# Reading a minibinder interface through its replacements

The target, a DUF1436 family protein from Mesobacillus: MRDNYGFVSIFIDSFSNLYIIPNSPSKKYEGSLSQVEKVFKLAVPYTDEELEQKVNEALDLFGVIEADDEGKESVIEKVMGIKGYSKATKTLKYISIYWDFEKGYVVEPYQKEKRGYTVLEERTIDVVRDYKPGQLAESIQQALGFASI

The starting design, a 71-residue minibinder: REVLKVKLTIEDRDGDELEFANGTLVELSDGLYRVTAYPSDDDDDDAPFGNVTVLFRPADIPPWRLTPLDE

The predicted pose of the binder on its target:
Amino acid sequence: MRDNYGFVSIFIDSFSNLYIIPNSPSKKYEGSLSQVEKVFKLAVPYTDEELEQKVNEALDLFGVIEADDEGKESVIEKVMGIKGYSKATKTLKYISIYWDFEKGYVVEPYQKEKRGYTVLEERTIDVVRDYKPGQLAESIQQALGFASI
Amino acid sequence: REVLKVKLTIEDRDGDELEFANGTLVELSDGLYRVTAYPSDDDDDDAPFGNVTVLFRPADIPPWRLTPLDE
Repeated sequence: MRDNYGFVSIFIDSFSNLYIIPNSPSKKYEGSLSQVEKVFKLAVPYTDEELEQKVNEALDLFGVIEADDEGKESVIEKVMGIKGYSKATKTLKYISIYWDFEKGYVVEPYQKEKRGYTVLEERTIDVVRDYKPGQLAESIQQALGFASI
Repeated sequence: REVLKVKLTIEDRDGDELEFANGTLVELSDGLYRVTAYPSDDDDDDAPFGNVTVLFRPADIPPWRLTPLDE
């Protein structure tokens, strides 16, 4: 059970496979979040239940796994086997999911930029904490559809 | 949601500052704000991350600084 809030990063490749990456508070850059070296890969085909379960598992790991803020290679570079953040993410769409007990889930799609991603605030999707089975997965798929390269 | 463009300055624990000129500030939840930003657009460099995300409430005393950007 998450005490304060949770945050998870999701990349999707051109084959629609998902890379779900938990976050934790950064020790080096106090106040910021860092992706941890733990990746749930969800390859097609997958079910709504599998997607929802993995997202919640990743959110439950918020603050549990310490990020390696001293490393010179991002988690996604390691996963893709490509040095250089811009190169490793060139073909990847990105969304994030914030969670807290009061709000539930905030699913945010992003637009790819050369050096990172810009959030598409107008396409943000809120999902209640006590969603019906499939509801969170549907919102995630909608956000992935809004996300762009 | 109302979006404000900002520059984000983060100080690491050694006192070195990092600046991210392409940030957006939004309220994610009642009283909780998020800034997400990414590095300036020169050549590819070996920065270990693309986006940086901070979450804060107005009552917090942050170790980072936000500067509104002109439009």

The site on the target includes a patch of hydrophobic strand residues (Y5, F7, L33 and Y98), the acidic E108 and E121, and two loop regions, one around Y29 and one around R115. All structures and outcomes here come from computation, and no affinity has been measured. Each candidate makes replacements in the running best, initially the starting design, and is compared with it.

## Candidate 1

What follows from R to G at position 13 together with P to R at position 39? Both are binder loop positions. R13 lies against the target's K28, hydrogen-bonds to it backbone to backbone and forms a salt bridge with E70. P39 only grazes the target's R115.

Result: The pair is predicted to impair binding severely, and no reliable pose emerges. Glycine gives up a salt bridge and the new arginine may repel the target's R115, but the effects cannot be separated. Both are discarded.

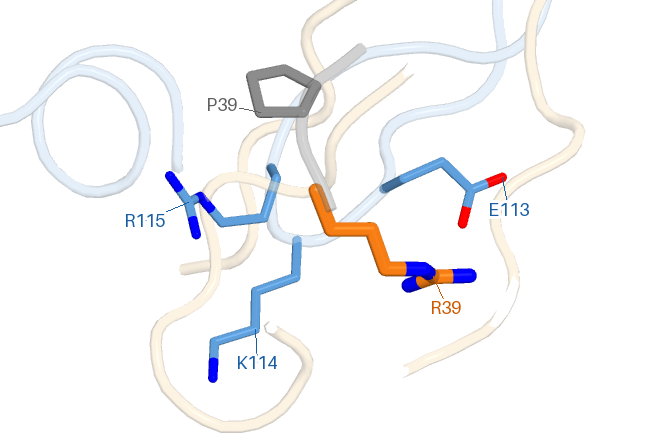
P to R at position 39, overlaid on the earlier pose near the target's E113, K114 and R115, with the old side chain gray, the new one orange and target residues blue. In every panel, a dashed line is a polar contact in that particular model; a bond that most other predictions lack is treated as absent in the text.

## Candidate 2

How does D to E at position 43 fare? This binder loop residue makes a backbone hydrogen bond with the target's R115.

Result: Computed binding is essentially unchanged, and D stays. E43 has no lasting contact with the target, so that bond seems dispensable.

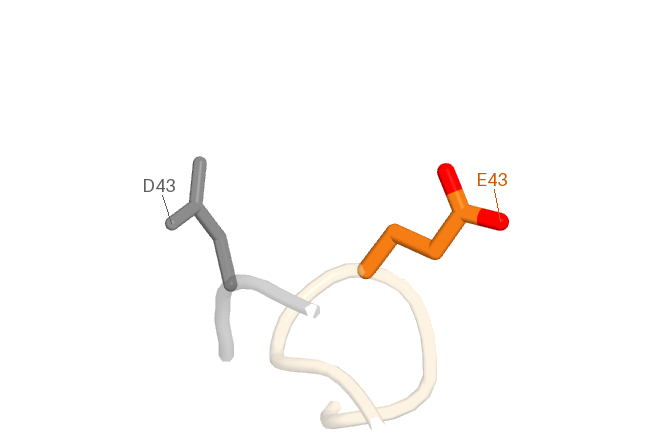
D to E at position 43, with the old binder overlaid on the new pose and no target residue near enough to show.

## Candidate 3

What does L to Y at position 32 do? The leucine, on the binder's fourth strand, rests against the target's Y98.

Result: The candidate ranks worse and is dropped. The tyrosine meets the target's Y5 instead of Y98, suggesting that a rigid, hydroxyl-bearing ring fits here less well than leucine.

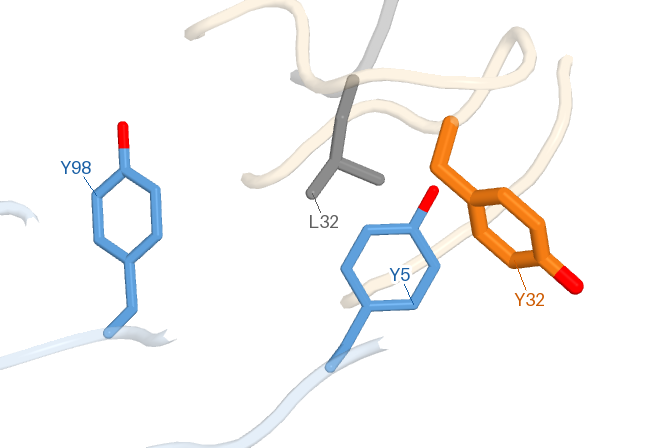
L to Y at position 32, beside the target's Y5 and Y98.

## Candidate 4

And L to F at position 55? From the binder's fifth strand, L55 reaches the target's Y5, L33 and Y98.

Result: The ranking is about level, so L stays. Phenylalanine keeps the target's L33 and Y98 and trades Y5 for F7. The patch apparently accepts either hydrophobic side chain.

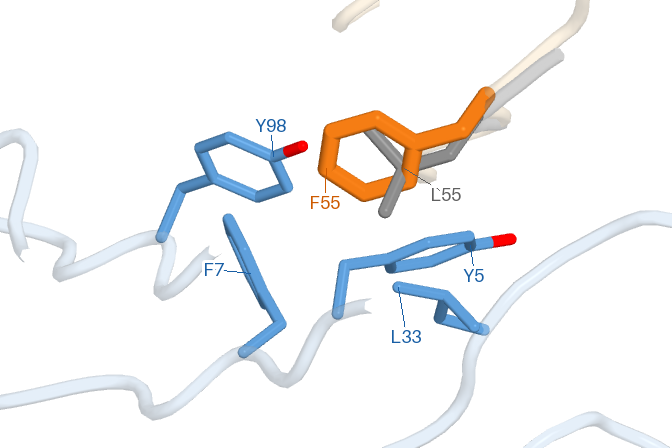
L to F at position 55, among the target's Y5, F7, L33 and Y98.

## Candidate 5

What comes of W to Q at position 64? This binder loop tryptophan only brushes the target's E30 and G31.

Result: Computed binding goes down sharply, with no dependable pose, and W is retained. Such light contacts do not explain the loss. An aromatic ring here may support the binder's own shape.

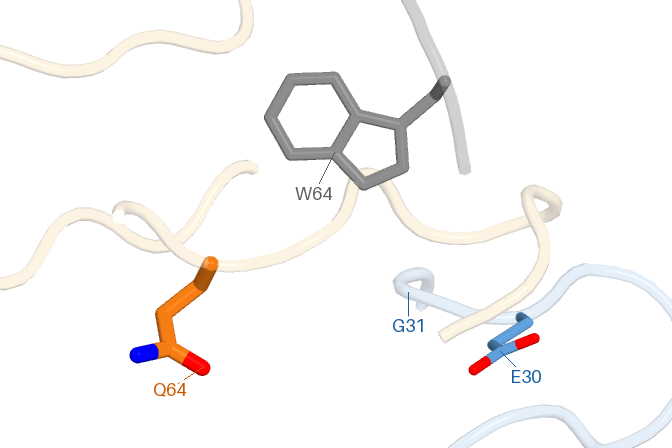
W to Q at position 64, overlaid on the earlier pose near the target's E30 and G31.

## Candidate 6

Does D to E at position 12 matter? On the binder's first strand, D12 lies against the target's K28 and Y29.

Result: Predicted binding holds steady, and D stays. The longer glutamate forms a salt bridge with the target's K28 and a hydrogen bond with Y29. Exposed polar bonds compete with water, which may be why they add so little.

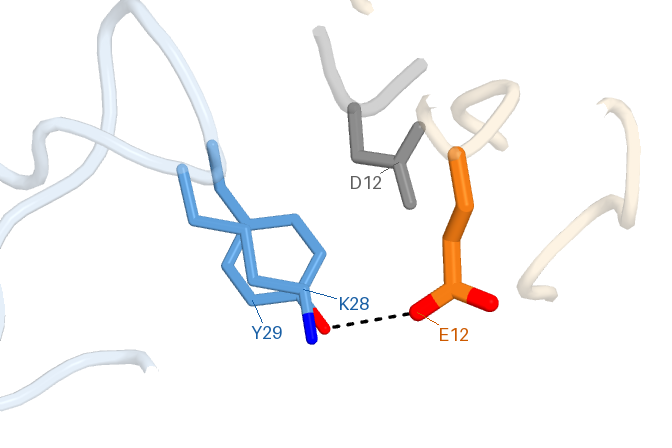
D to E at position 12, next to the target's K28 and Y29.

## Candidate 7

What about N to T at position 51? The binder's loop asparagine rests on the target's Y117 and hydrogen-bonds to its backbone.

Result: The replacement is predicted to impair binding and is set aside. Threonine keeps the hydrogen bond, but neither it nor the binder's Y38 now packs against the target's Y117. The shorter, branched side chain probably fits that loop less closely.

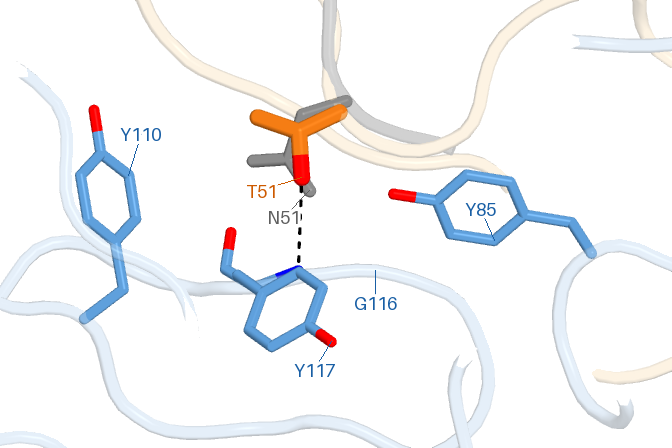
N to T at position 51, with the target's Y85, Y110, G116 and Y117.

## Candidate 8

What happens with R to K at position 13 plus S to T at position 29? R13 engages the target's K28 and E70. S29, on the binder's third strand, hydrogen-bonds to the target's D100 and touches K103.

Result: This pair ranks far worse and is not kept. Both replacements are chemically mild, and without a trustworthy pose there are no contacts to explain the drop.

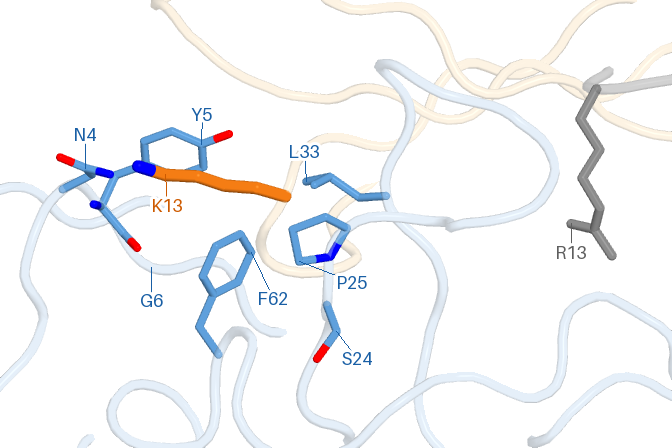
R to K at position 13, overlaid on the earlier pose, with target residues including Y5, S24, L33 and F62.

## Candidate 9

How does S to A at position 29 compare? It removes the binder hydroxyl beside the target's D100 and K103.

Result: Computed binding barely moves, and S stays. Alanine only skims the target's D100, so the hydrogen bond appears unnecessary. Small size may matter more here.

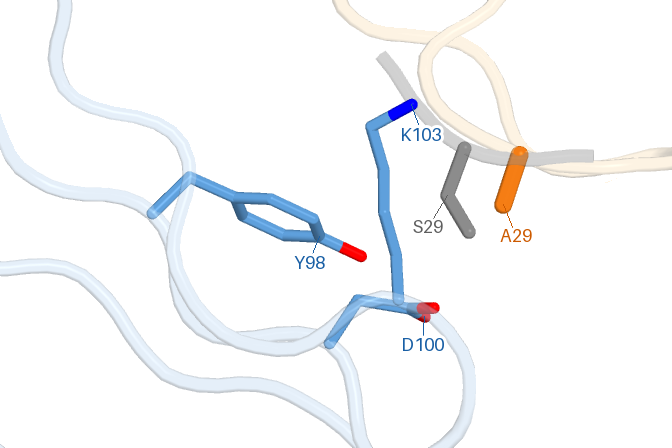
S to A at position 29, near the target's Y98, D100 and K103.

## Candidate 10

What follows from R to K at position 13 with V to A at position 54? R13 again starts against the target's K28 and E70. V54, on the binder's fifth strand, sits on the target's G31 and S32.

Result: The pair is predicted to improve binding and becomes the running best. K13 keeps the backbone bond to the target's K28 and the salt bridge to E70, and now packs against E70. A54 makes only light contact with the target's G31 and S32, perhaps easing a tight fit. Neither replacement can be credited alone. Since lysine is tolerated here, suspicion in candidate 8 shifts toward the branched threonine.

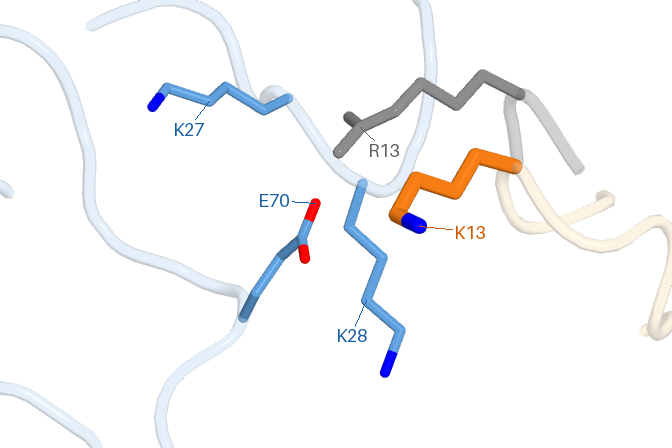
R to K at position 13, beside the target's K27, K28 and E70.

## Candidate 11

What do A to D at position 54 and P to H at position 63 do together? The binder's A54 grazes the target's G31 and S32, while its loop residue P63 rests on E30.

Result: Computed binding goes down steeply, and both are discarded. The pose shifts, D54 merely brushes the target's G31, S32 and L33, and H63 has no stable contact. A charge in a tight space could be responsible, as could losing proline's rigidity.

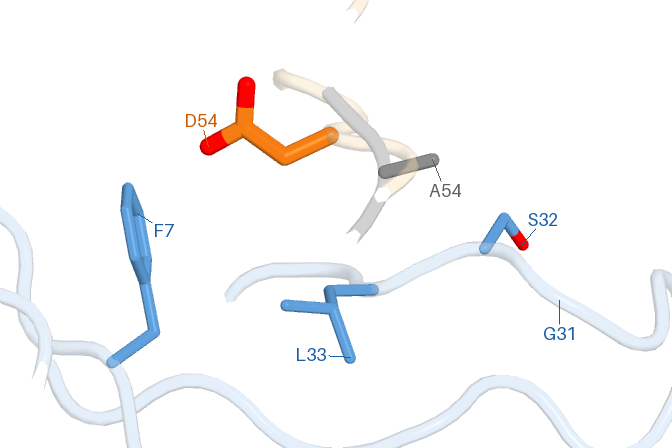
A to D at position 54, with the target's F7, G31, S32 and L33.

## Candidate 12

How does F to W at position 49 fare? This binder loop ring lies against the target's Y29.

Result: It ranks about the same, so F stays. Tryptophan also rests on the target's Y29, and its extra surface seems to add little.

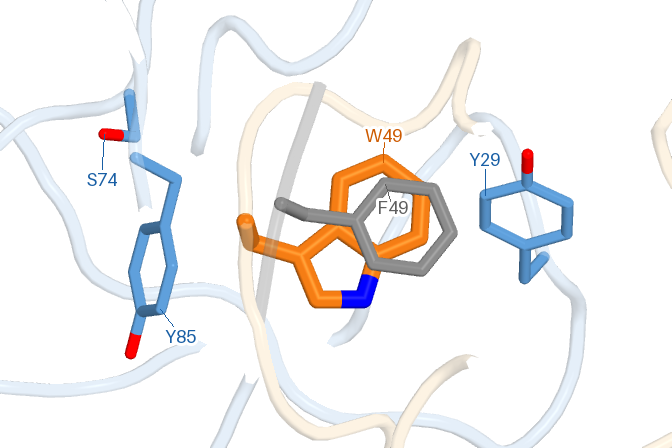
F to W at position 49, near the target's Y29, S74 and Y85.

## Candidate 13

What comes of R to K at position 34? From the binder's fourth strand, R34 forms salt bridges with the target's E108 and E121.

Result: Computed binding goes down, and R is retained. Lysine keeps the bridge to the target's E108, touches F7 and hydrogen-bonds to Y110, but loses E121. Arginine's broad guanidinium group is probably better at spanning both glutamates.

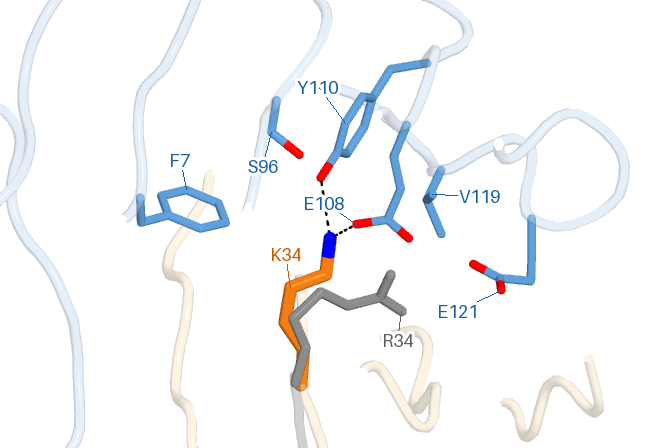
R to K at position 34, among target residues including F7, E108, Y110 and E121.

## Candidate 14

Does Y to F at position 38 matter? The binder's loop tyrosine lies along the target's E113, R115, G116 and Y117.

Result: Predicted binding is essentially unaffected, and Y stays. Phenylalanine touches the same residues, so the hydroxyl appears to contribute little.

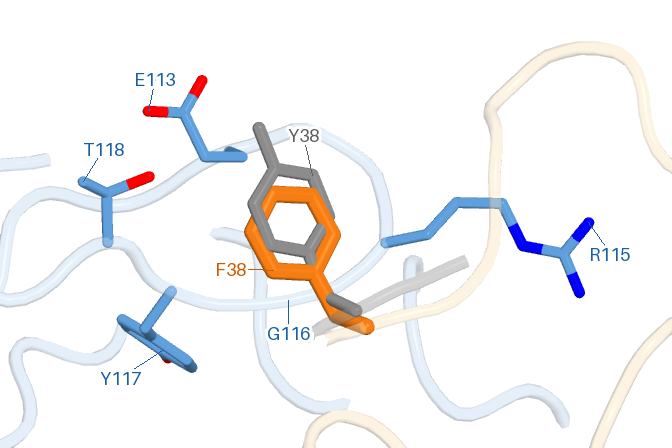
Y to F at position 38, along the target's E113, R115, G116, Y117 and T118.

## Candidate 15

And Y to L at position 38? This removes the binder's ring from that same target surface, between E113 and Y117.

Result: The ranking is again about even, and Y stays. Leucine keeps the target's E113, G116 and Y117, exchanging R115 for T118. Nonpolar bulk seems sufficient, aromatic or not.

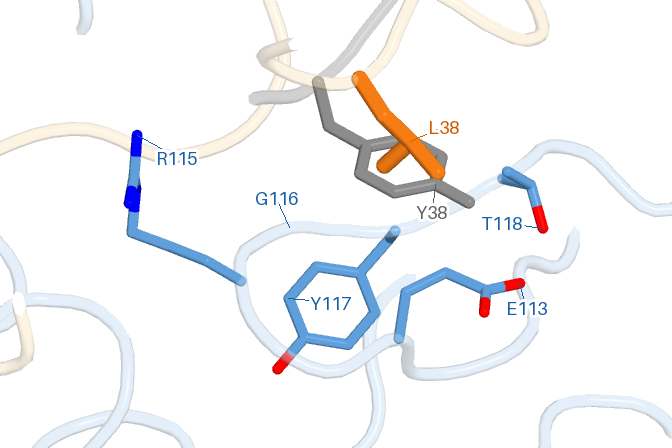
Y to L at position 38, beside the target's E113, R115, G116, Y117 and T118.

## Candidate 16

What does W to F at position 64 do? In the running best, the binder's W64 hydrogen-bonds to the backbone of the target's E30 and rests on S32.

Result: Computed binding goes up, making this the running best. F64 lies against the target's G31, as the binder's P63 now does, and A54 settles onto the target's S32. The smaller ring may let the surfaces close up while preserving the nonpolar character that glutamine lacks.

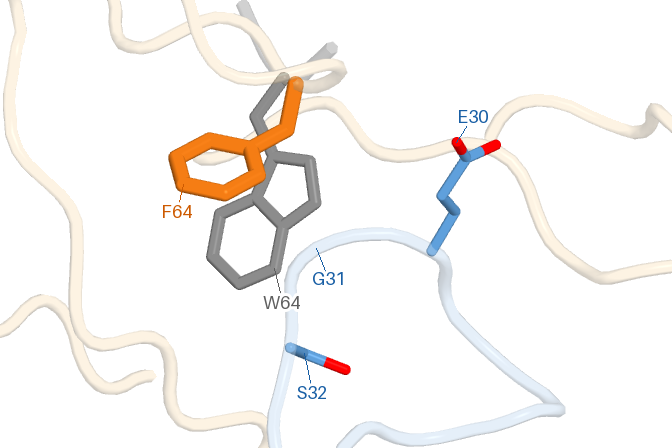
W to F at position 64, next to the target's E30, G31 and S32.

## Candidate 17

What about G to R at position 31? This binder loop glycine has no persistent contact with the target.

Result: Computed binding stays level, and G remains. Arginine finds no lasting partner either, and probably points into solvent.

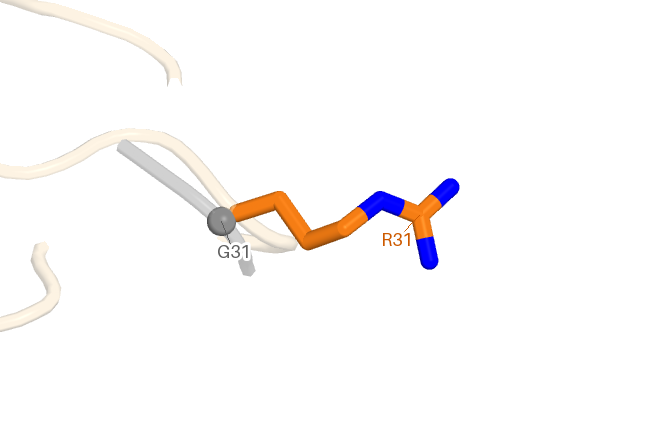
G to R at position 31, with no target residue near enough to show.

## Candidate 18

How does L to Y at position 32 fare in the current running best? The binder's L32 now touches both Y5 and Y98 of the target.

Result: It ranks far worse and is dropped. Tyrosine again meets only the target's Y5, and the binder's S29 loses its hydrogen bond to the target's Y98. The repeat strengthens the inference that leucine's shape suits this spot.

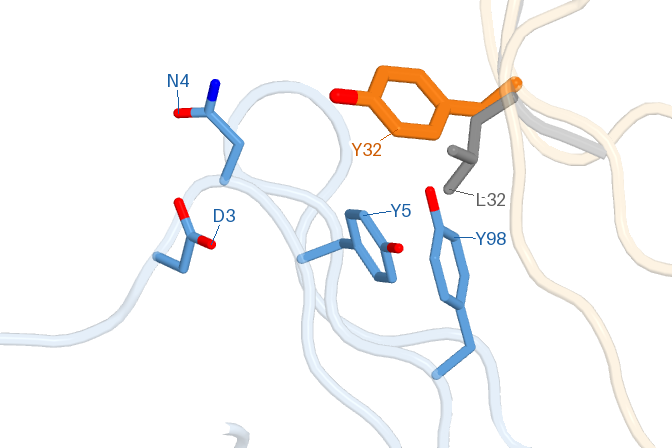
L to Y at position 32, with the target's D3, N4, Y5 and Y98.

## Candidate 19

What follows from G to T at position 50? This binder loop glycine only grazes the target's Y85 and R115.

Result: The replacement is predicted to impair binding greatly and is discarded. Threonine packs against the target's Y85, but the binder's R34 loses its salt bridge to the target's E121. A branched side chain may wedge the surfaces apart or disfavor a backbone shape that glycine allows.

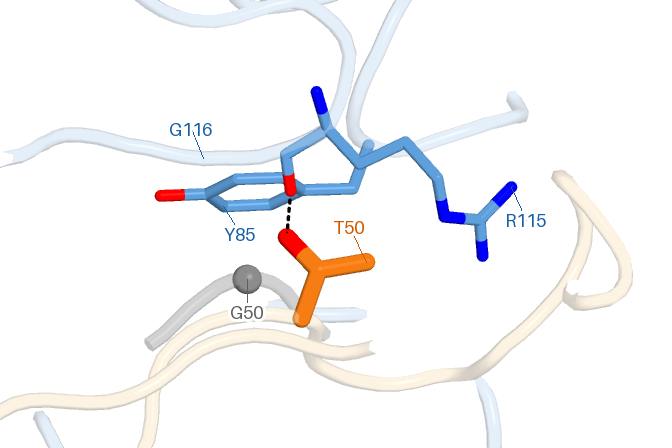
G to T at position 50, near the target's Y85, R115 and G116.

## The final design

The overall best is candidate 16: REVLKVKLTIEDKDGDELEFANGTLVELSDGLYRVTAYPSDDDDDDAPFGNVTALFRPADIPPFRLTPLDE

It carries R to K at position 13, V to A at position 54 and W to F at position 64. It ranks far better than the starting design, and its interface is predicted with confidence.

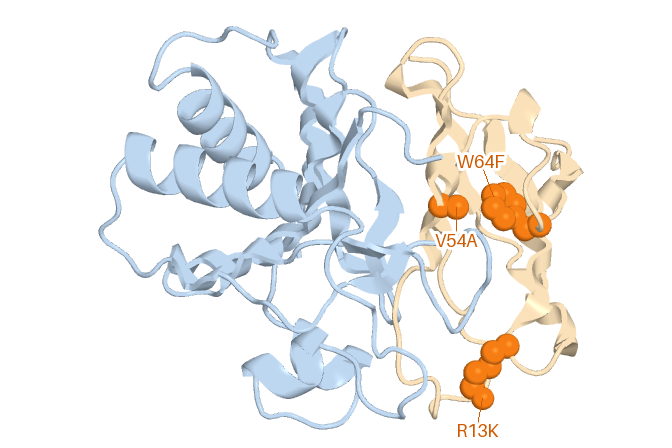
The whole final complex, with the target pale blue, the binder pale orange and the side chains that differ from the start as orange spheres.

## What this target wants

On the target's hydrophobic patch, the predictions favor leucine at binder position 32 and leucine or phenylalanine at 55, beside the backbone pairing of the binder's T53 with the target's L33. They favor arginine at 34 to span the target's E108 and E121.

Along the target's loop from K28 to S32, they favor an aromatic ring at binder position 49 and phenylalanine at 64, with lysine at 13 and alanine at 54 supported as a pair. Near the target's R115 and Y117, they favor nonpolar bulk at binder position 38, glycine at 50 and asparagine at 51. Positions 12, 31 and 43 tolerate the replacements tried, and 29 accepts serine or alanine.

The predictions argue against tyrosine at 32, lysine at 34, threonine at 50 or 51 and glutamine at 64. Glycine at 13, threonine at 29, arginine at 39, aspartate at 54 and histidine at 63 call for caution, though each appears only in a paired replacement.